User: The target is a bacterial DUF3768 domain-containing protein: MSHDTDLIRSLNDDLRKHLIGGGAVMTPGVAALGQSFVERAVKTLAAFDDFHHANDPHQEHDMGVFEIDGHALMFKIDYYDKTLQYHSPDPANPKVTERVITLMLAEEY

The starting binder is an antibody Fv: VH: QVQLVQSGAEVKKPGASVKVSCKASGYPFEYYFLHWVRQAPGQGLEWMGYIIISGDFTKYNEKFKGKATMTSDTSASTAYMELSSLRSDDTAVYYCARLPKRSKDRDYWGQGTTVTVSS VL: DIVMTQSPSTLSASVGDRVTITCKASQSIVYKLAWYQQKPGKAPKLLISDAGTLHSGVPSRFSGSGSGTEFTLTISSLQPDDFATYFCQQSIKSPFTFGQGTKLEIK

Backbone model:
């Protein structure tokens, strides 16, 4: 459990910080705010560290909320299987997991 | 321990309004979305919307825009839902809920508030 | 809106039976499907998230499967505590719609 959690958190941090080890998407609402906003949002996403037991109870770093220019943004990392049809059978194992981070306006959730 | 405690049952006449409260405890209220779900007598569940406490943002099911107004008071750890221009078909049990965002997340529900609209 | 259609609407079964409840989505929801149990006068309770992930504390006789548009909830050996109404809910796109419910009755 804690070993798998540490692995999941590390993989999620790599994806969030560096956009590596998985897919990355943004919603139309984020894209519509313009290139300058998107660049700042991606930088803020990479620097996000406001994880604690209250908002990250499973210690996976798979979700967070932050604000830019009065817009509430959310990121969420989902663990798909390799066919993108099911939840991953083992989120700690990148060989069977397609990890996808989505950056969205909180209102688009 | 996480708790959502709702205000008591209400009996209203058509045309009136009602404000249902949902007091949260046992978790940092501002970090979570709070959903509202209704259930008419003998019927299924209907998602009404949610409020994002930290961003003071609301998302409504289009069916309830203009009928429902969702607000919160962070200092009181309390969310509110106001129903306006009540009609008999607004008679239902109204729940507040913290619904899961992650596959491992637990759900938490208020006990429900019965709103009865009758002449 | 994504319409969630459950079948059957009512199911009569005996203790020990294997029962299956089906939920169909009007468009793909991938795996973003939850199952809830509701007893009379009580709030709903989450059983399964993401089509097949059993919530902590839920008996292992409950299982879920499916993806895309068709999903099932299975109770492998029905117990007296399982007689209730069951709802599916999709969480891929707001409004986060529920199925109309399946009432599981003693027979």
């Amino acid at each position: 459990m804690s070993h798998d959690t540490d692995l999941i958190r590390s993989l999620n941090d790599d994806l969030r910080k560096h956009l590596i080890g998985g897919g990355a998407v943004m919603t139309p609402g984020v894209a519509a705010l313009g290139q300058s906003f998107v660049e700042r949002a991606v930088k803020t996403l990479a620097a996000f560290d406001d994880f604690h037991h209250a908002n990250d109870p499973h210690q996976e770093h798979d979700m967070g909320v932050f604000e830019i220019d009065g817009h509430a943004l959310m990121f969420k990392i989902d663990y798909y299987d390799k066919t993108l049809q099911y939840h991953s059978p083992d989120p700690a194992n990148p060989k069977v997991t397609e990890r996808v981070i989505t950056l969205m306006l909180a209102e688009e959730y | 321990q996480v708790q959502l405690v709702q205000s008591g049952a209400e009996v209203k006449k058509p045309g009136a309004s009602v404000k249902v409260s949902c007091k949260a405890s046992g978790y940092p209220f501002e970090y979570y979305f709070l959903h509202w779900v209704r259930q008419a007598p003998g019927q299924g569940l209907e998602w009404m919307g949610y409020i994002i406490i930290s961003g003071d943002f609301t998302k409504y099911n289009e069916k309830f825009k203009g009928k429902a107004t969702m607000t919160s008071d962070t200092s009181a750890s309390t969310a509110y839902m106001e129903l306006s221009s009540l009609r008999s078909d607004d008679t239902a049990v109204y729940y507040c809920a913290r619904l899961p965002k992650r596959s491992k997340d637990r759900d938490y529900w208020g006990q429900g508030t019965t709103v009865t609209v009758s002449s | 809106d994504i319409v969630m259609t459950q079948s059957p609407s009512t199911l009569s079964a005996s203790v020990g039976d294997r029962v299956t409840i089906t939920c169909k989505a009007s468009q793909s929801i991938v795996y973003k499907l939850a199952w809830y149990q509701q007893k009379p006068g009580k709030a709903p309770k989450l059983l399964i998230s993401d089509a097949g992930t059993l919530h902590s504390g839920v008996p292992s006789r409950f299982s879920g499967s499916g993806s895309g548009t068709e999903f099932t909830l299975t109770i492998s050996s029905l117990q007296p505590d399982d007689f209730a109404t069951y709802f599916c809910q999709q969480s891929i796109k707001s409004p986060f719609t529920f199925g109309q419910g399946t009432k599981l009755e003693i027979k």

Where do they meet?

Advisor: The site spans target strands carrying Met63, Asp78 and Tyr80, a helical stretch at Ala106 and Glu107, and neighbouring loops. Heavy-chain CDR-H3 pairs with the target's acidic Glu60 and Asp62, while light-chain CDR-L1 lies against its aromatic Tyr80, Tyr86 and His87. Both chains reach target Tyr109. Numbering is sequential along each chain and follows no antibody scheme. All structures and binding outcomes here come from computation, not measurement.

User: Each trial is compared with the best design so far, the template. What does light-chain V30R do?

Advisor: It is predicted to bind far worse. Val30 in CDR-L1 rests against target Tyr80 and Gln85. A long, charged arginine may fit poorly there, but the variant cannot be placed reliably, so its contacts are unknown.

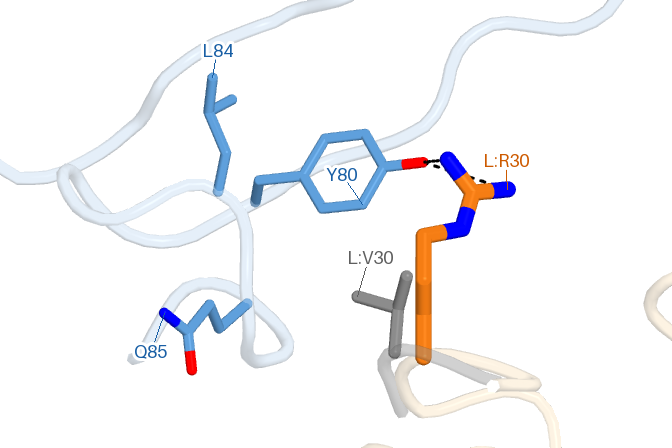
Light-chain V30R beside target Tyr80, Leu84 and Gln85, with the old side chain gray, the new one orange and target residues blue. Each close-up shows one of several predicted models, with close polar atoms joined by dashes; the text follows the consensus of the predictions, so the two can differ.

User: And next door, light-chain Y31L?

Advisor: It scores far below the template. Light-chain Tyr31 nestles among target Tyr80, Tyr86 and His87. Leucine yields no dependable pose, suggesting that hydrophobicity alone cannot substitute for the broad, flat ring.

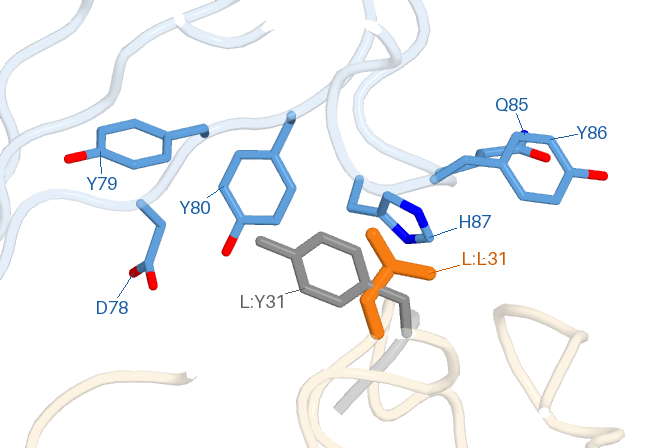
Light-chain Y31L with target Tyr80, Tyr86 and His87.

User: What about a polar replacement, light-chain Y31N?

Advisor: This is also a far poorer predicted binder, with an uncertain placement. Asparagine and leucine differ in polarity but both lack the ring, so lost aromatic packing is a plausible shared cause.

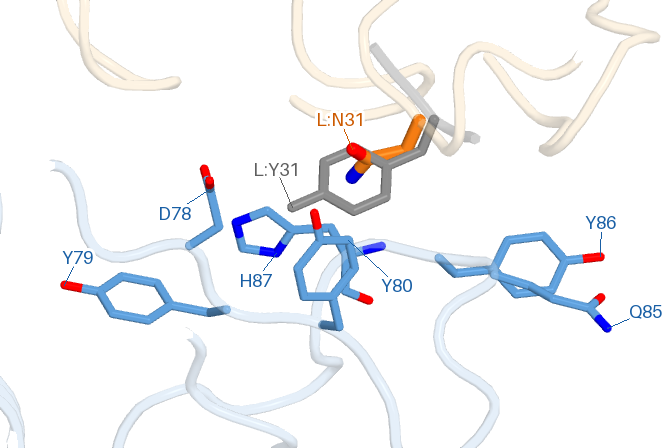
Light-chain Y31N laid onto the template's pose, near target Tyr80, Tyr86 and His87.

User: How does heavy-chain R102H fare?

Advisor: It is expected to reduce affinity greatly. Arg102 in CDR-H3 forms a salt bridge with target Asp62, hydrogen-bonds to the target's Asn55 backbone and lies along its Met63. The variant has no trustworthy pose. Histidine, shorter and mostly neutral, probably supplies neither the reach nor the charge.

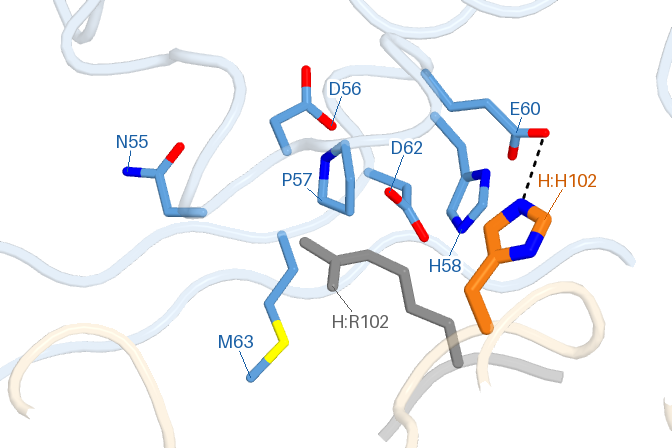
Heavy-chain R102H with target Asn55, Asp62 and Met63.

User: What happens with light-chain V30Q?

Advisor: Predicted binding is much worse, again without a reliable pose. Glutamine is uncharged, so charge cannot explain both results at this position. The surface at target Tyr80 and Gln85 seems to prefer compact, nonpolar valine to longer polar side chains.

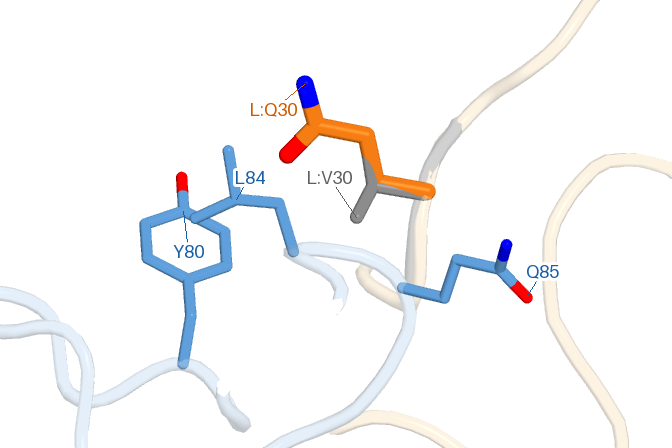
Light-chain V30Q laid onto the template's pose, near target Tyr80, Leu84 and Gln85.

User: And light-chain S94L?

Advisor: The replacement is predicted to be very harmful, leaving the starting design as the template. Ser94 in CDR-L3 only grazes target Tyr109, which hardly explains so large a loss. Leucine might crowd that spot, but the modelled complex is too uncertain to tell.

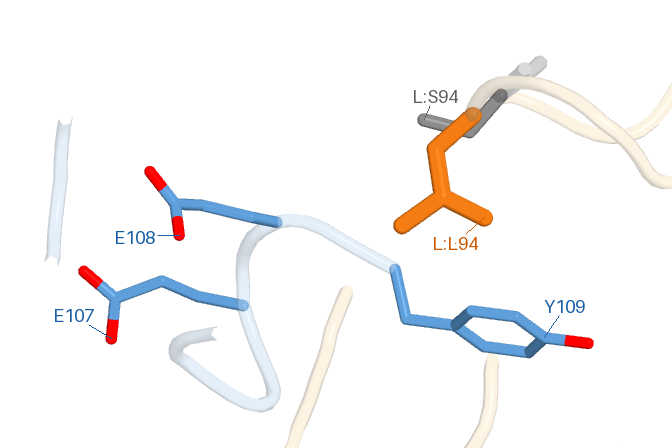
Light-chain S94L with target Glu107, Glu108 and Tyr109.

User: What does heavy-chain E30D do?

Advisor: It is predicted to bind better and becomes the template. Neither acid holds a lasting contact with the target from this CDR-H1 position. Elsewhere, heavy-chain Phe33 gains packing against target Met74, while heavy-chain Tyr31 loses its hydrogen bond to target His52. The shorter side chain may let the loop settle differently, but the contacts give no clear explanation.

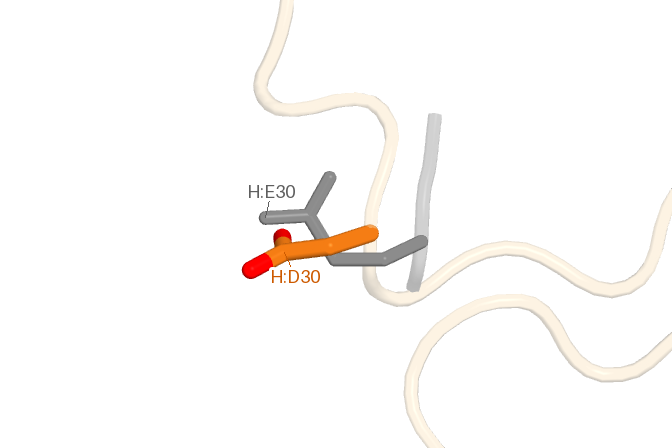
Heavy-chain E30D, with no target residue near enough to be drawn.

User: How about heavy-chain Y31D?

Advisor: That scores below the template and is dropped. The tyrosine leans on target His52 and Asn55, whereas aspartate just brushes His52. Heavy-chain Tyr32 and Phe33 also lose their packing with target Ala54 and Met74, respectively, and heavy-chain Tyr50 shifts its hydrogen bond from the target's Ala106 backbone to that of Tyr109. Swapping the ring for a small acid may loosen CDR-H1's fit.

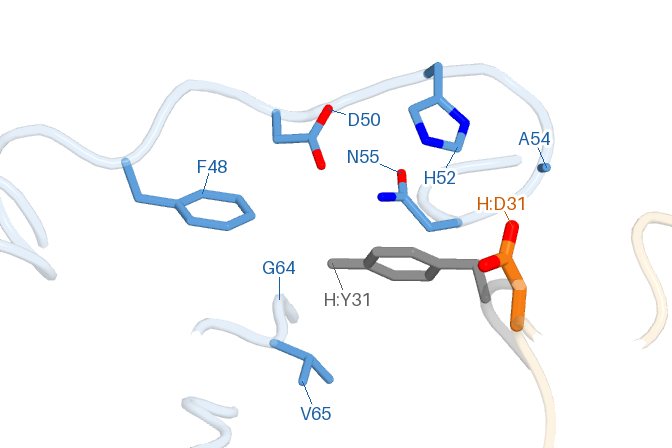
Heavy-chain Y31D with target His52, Ala54 and Asn55.

User: What comes of heavy-chain K101H?

Advisor: It is expected to enhance affinity and joins E30D in the template. In CDR-H3, histidine keeps lysine's packing with target Met63 and Tyr109 and its backbone hydrogen bond to target Lys76, and adds a hydrogen bond to Tyr109. A compact polar ring may suit this largely nonpolar spot better than a flexible positive side chain.

The surroundings may contribute too. Heavy-chain Phe33 now meets target Met63, heavy-chain Ile52 trades target Ala106 for Val65, and light-chain Ser94 forms a backbone-to-backbone hydrogen bond with target Tyr109.

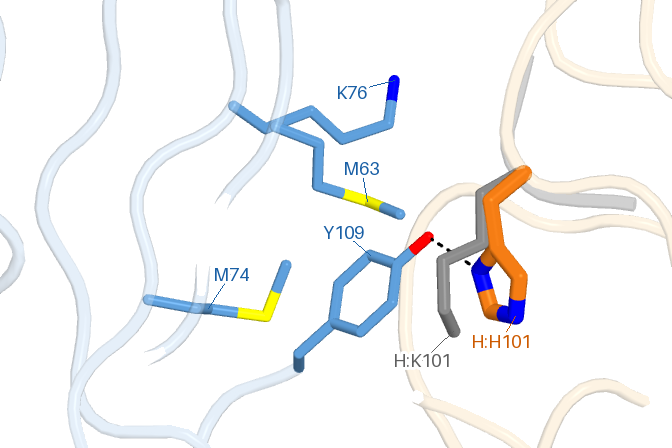
Heavy-chain K101H with target Met63, Met74, Lys76 and Tyr109.

User: And heavy-chain G55L?

Advisor: This is a better predicted binder, so the replacement is carried forward. Gly55 in CDR-H2 makes no consistent contact, while leucine reaches target Val65, Phe66 and Ala72. Covering these hydrophobic strand residues probably accounts for the gain.

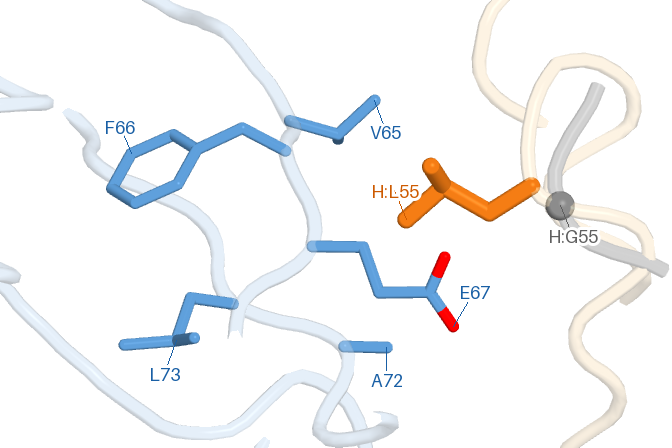
Heavy-chain G55L with target Val65, Phe66 and Ala72.

User: What about heavy-chain S103P?

Advisor: It scores level with the template, which stays. Ser103 in CDR-H3 both touches target His87 and hydrogen-bonds to it. Proline keeps only the packing, so that bond appears dispensable.

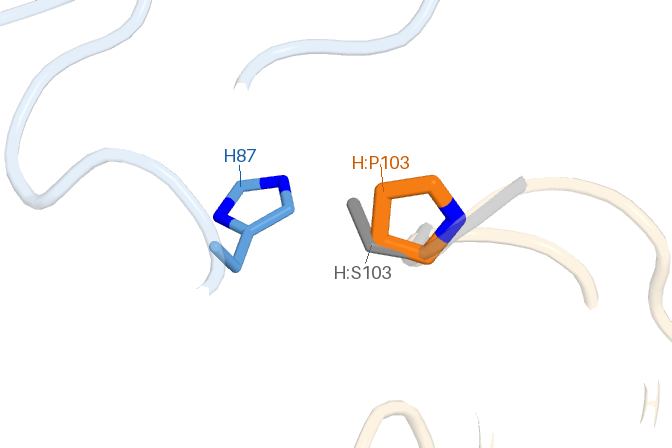
Heavy-chain S103P with target His87.

User: And heavy-chain S103F?

Advisor: Predicted binding is about the same, and serine remains. Phenylalanine gives up the hydrogen bond but spreads across target Tyr79, His87 and Pro91. Meanwhile, heavy-chain Arg102 loses its salt bridge to target Asp62, so gains and losses may cancel.

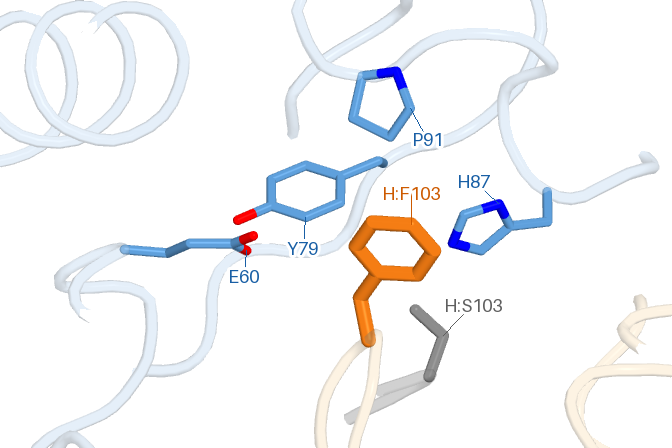
Heavy-chain S103F with target Tyr79, His87 and Pro91.

User: How does heavy-chain Y32S compare?

Advisor: It is predicted to be harmless, though it is not adopted. In this template, the CDR-H1 tyrosine lies over target Asn55, Met63, Gly64 and Val65, and serine maintains none of that. The contacts do not explain why the loss costs so little.

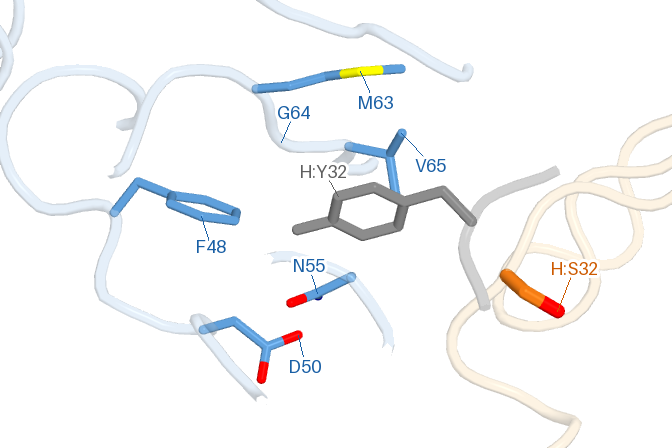
Heavy-chain Y32S with target Asn55, Met63, Gly64 and Val65.

User: What does heavy-chain Y31W do?

Advisor: Expected affinity hardly moves, so the template stands. The tyrosine now rests on target Ala54, while tryptophan only skims Ala54 and Asn55. Heavy-chain Arg98 gains a hydrogen bond to the target's Ala54 backbone. Given the aspartate result on an earlier template, this position may accept another ring more readily than a small acid.

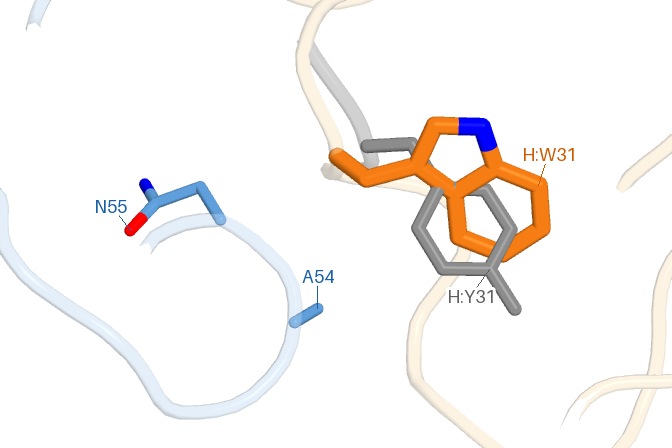
Heavy-chain Y31W with target Ala54 and Asn55.

User: And heavy-chain Y32F?

Advisor: It is an equivalent predicted binder and is not carried forward. Phenylalanine preserves the packing with target Asn55, Met63, Gly64 and Val65, and heavy-chain Arg98 again bonds to the target's Ala54 backbone. Together with the serine trial, this suggests that neither the hydroxyl nor the ring is essential.

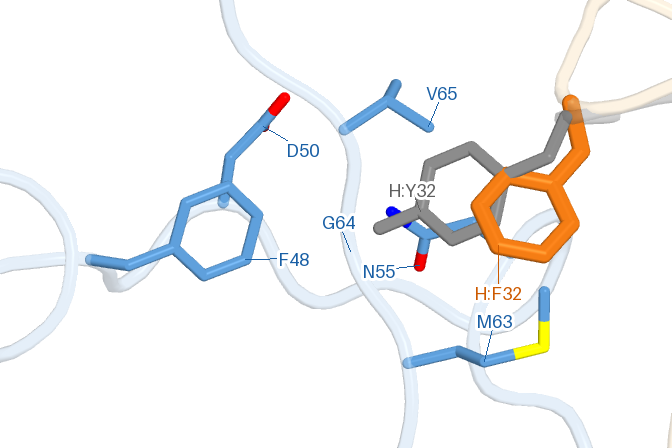
Heavy-chain Y32F with target Asn55, Met63, Gly64 and Val65.

User: What about heavy-chain F57Y?

Advisor: It is predicted to be neutral, leaving the template unchanged. Either CDR-H2 ring sits against target Ala72, Ala106 and Glu107, and tyrosine adds a hydrogen bond to the Glu107 backbone. Light-chain Ser67 gains contact with target Gln85, while heavy-chain Lys104 loses its backbone hydrogen bond to target His58. The new bond may merely offset that loss or replace one to water.

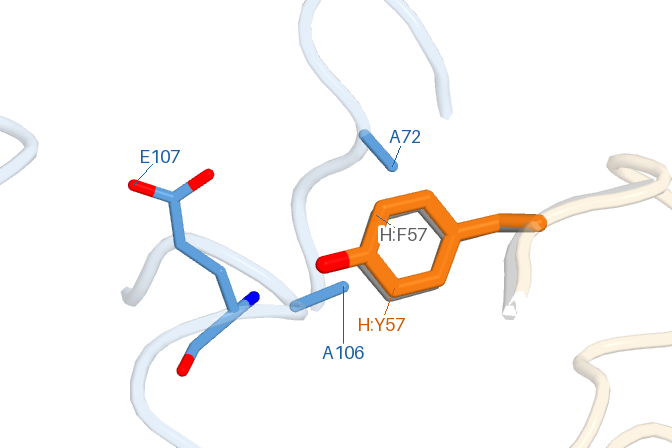
Heavy-chain F57Y with target Ala72, Ala106 and Glu107.

User: Which design ranks highest overall?

Advisor: The one with heavy-chain E30D, K101H and G55L, which is predicted to bind far better than the start and has a confidently modelled interface.

Its sequence is: VH: QVQLVQSGAEVKKPGASVKVSCKASGYPFDYYFLHWVRQAPGQGLEWMGYIIISLDFTKYNEKFKGKATMTSDTSASTAYMELSSLRSDDTAVYYCARLPHRSKDRDYWGQGTTVTVSS VL: DIVMTQSPSTLSASVGDRVTITCKASQSIVYKLAWYQQKPGKAPKLLISDAGTLHSGVPSRFSGSGSGTEFTLTISSLQPDDFATYFCQQSIKSPFTFGQGTKLEIK

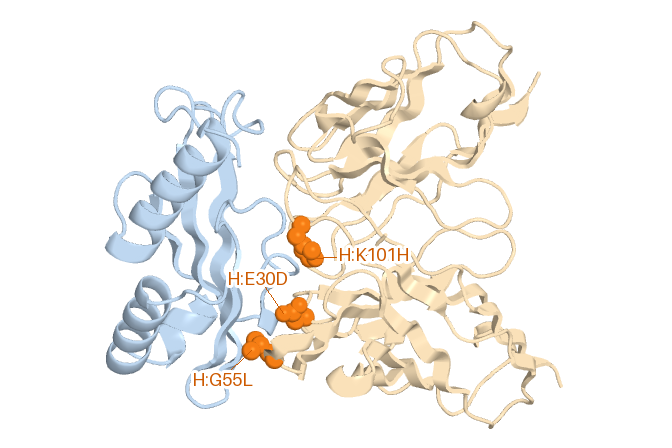
The whole final complex, with the target pale blue, the binder pale orange and the side chains that differ from the start as orange spheres.

User: What does this target want from a binder?

Advisor: The predictions favor compact, nonpolar light-chain Val30 and aromatic light-chain Tyr31 against the patch around target Tyr80, and long, positive heavy-chain Arg102 beside target Asp62. Around target Tyr109 they favor a hydrogen-bonding ring, heavy-chain His101, and a small residue, light-chain Ser94. Hydrophobic heavy-chain Leu55 suits target Val65, Phe66 and Ala72. Aspartate is preferred to glutamate at heavy-chain position 30, apparently for indirect reasons.

They argue against long polar side chains at light-chain position 30, losing the ring at light-chain 31, leucine's bulk at light-chain 94, histidine at heavy-chain 102 and aspartate at heavy-chain 31. Heavy-chain positions 32, 57 and 103 tolerate the replacements tried, and extra contacts there bring no clear gain in predicted affinity.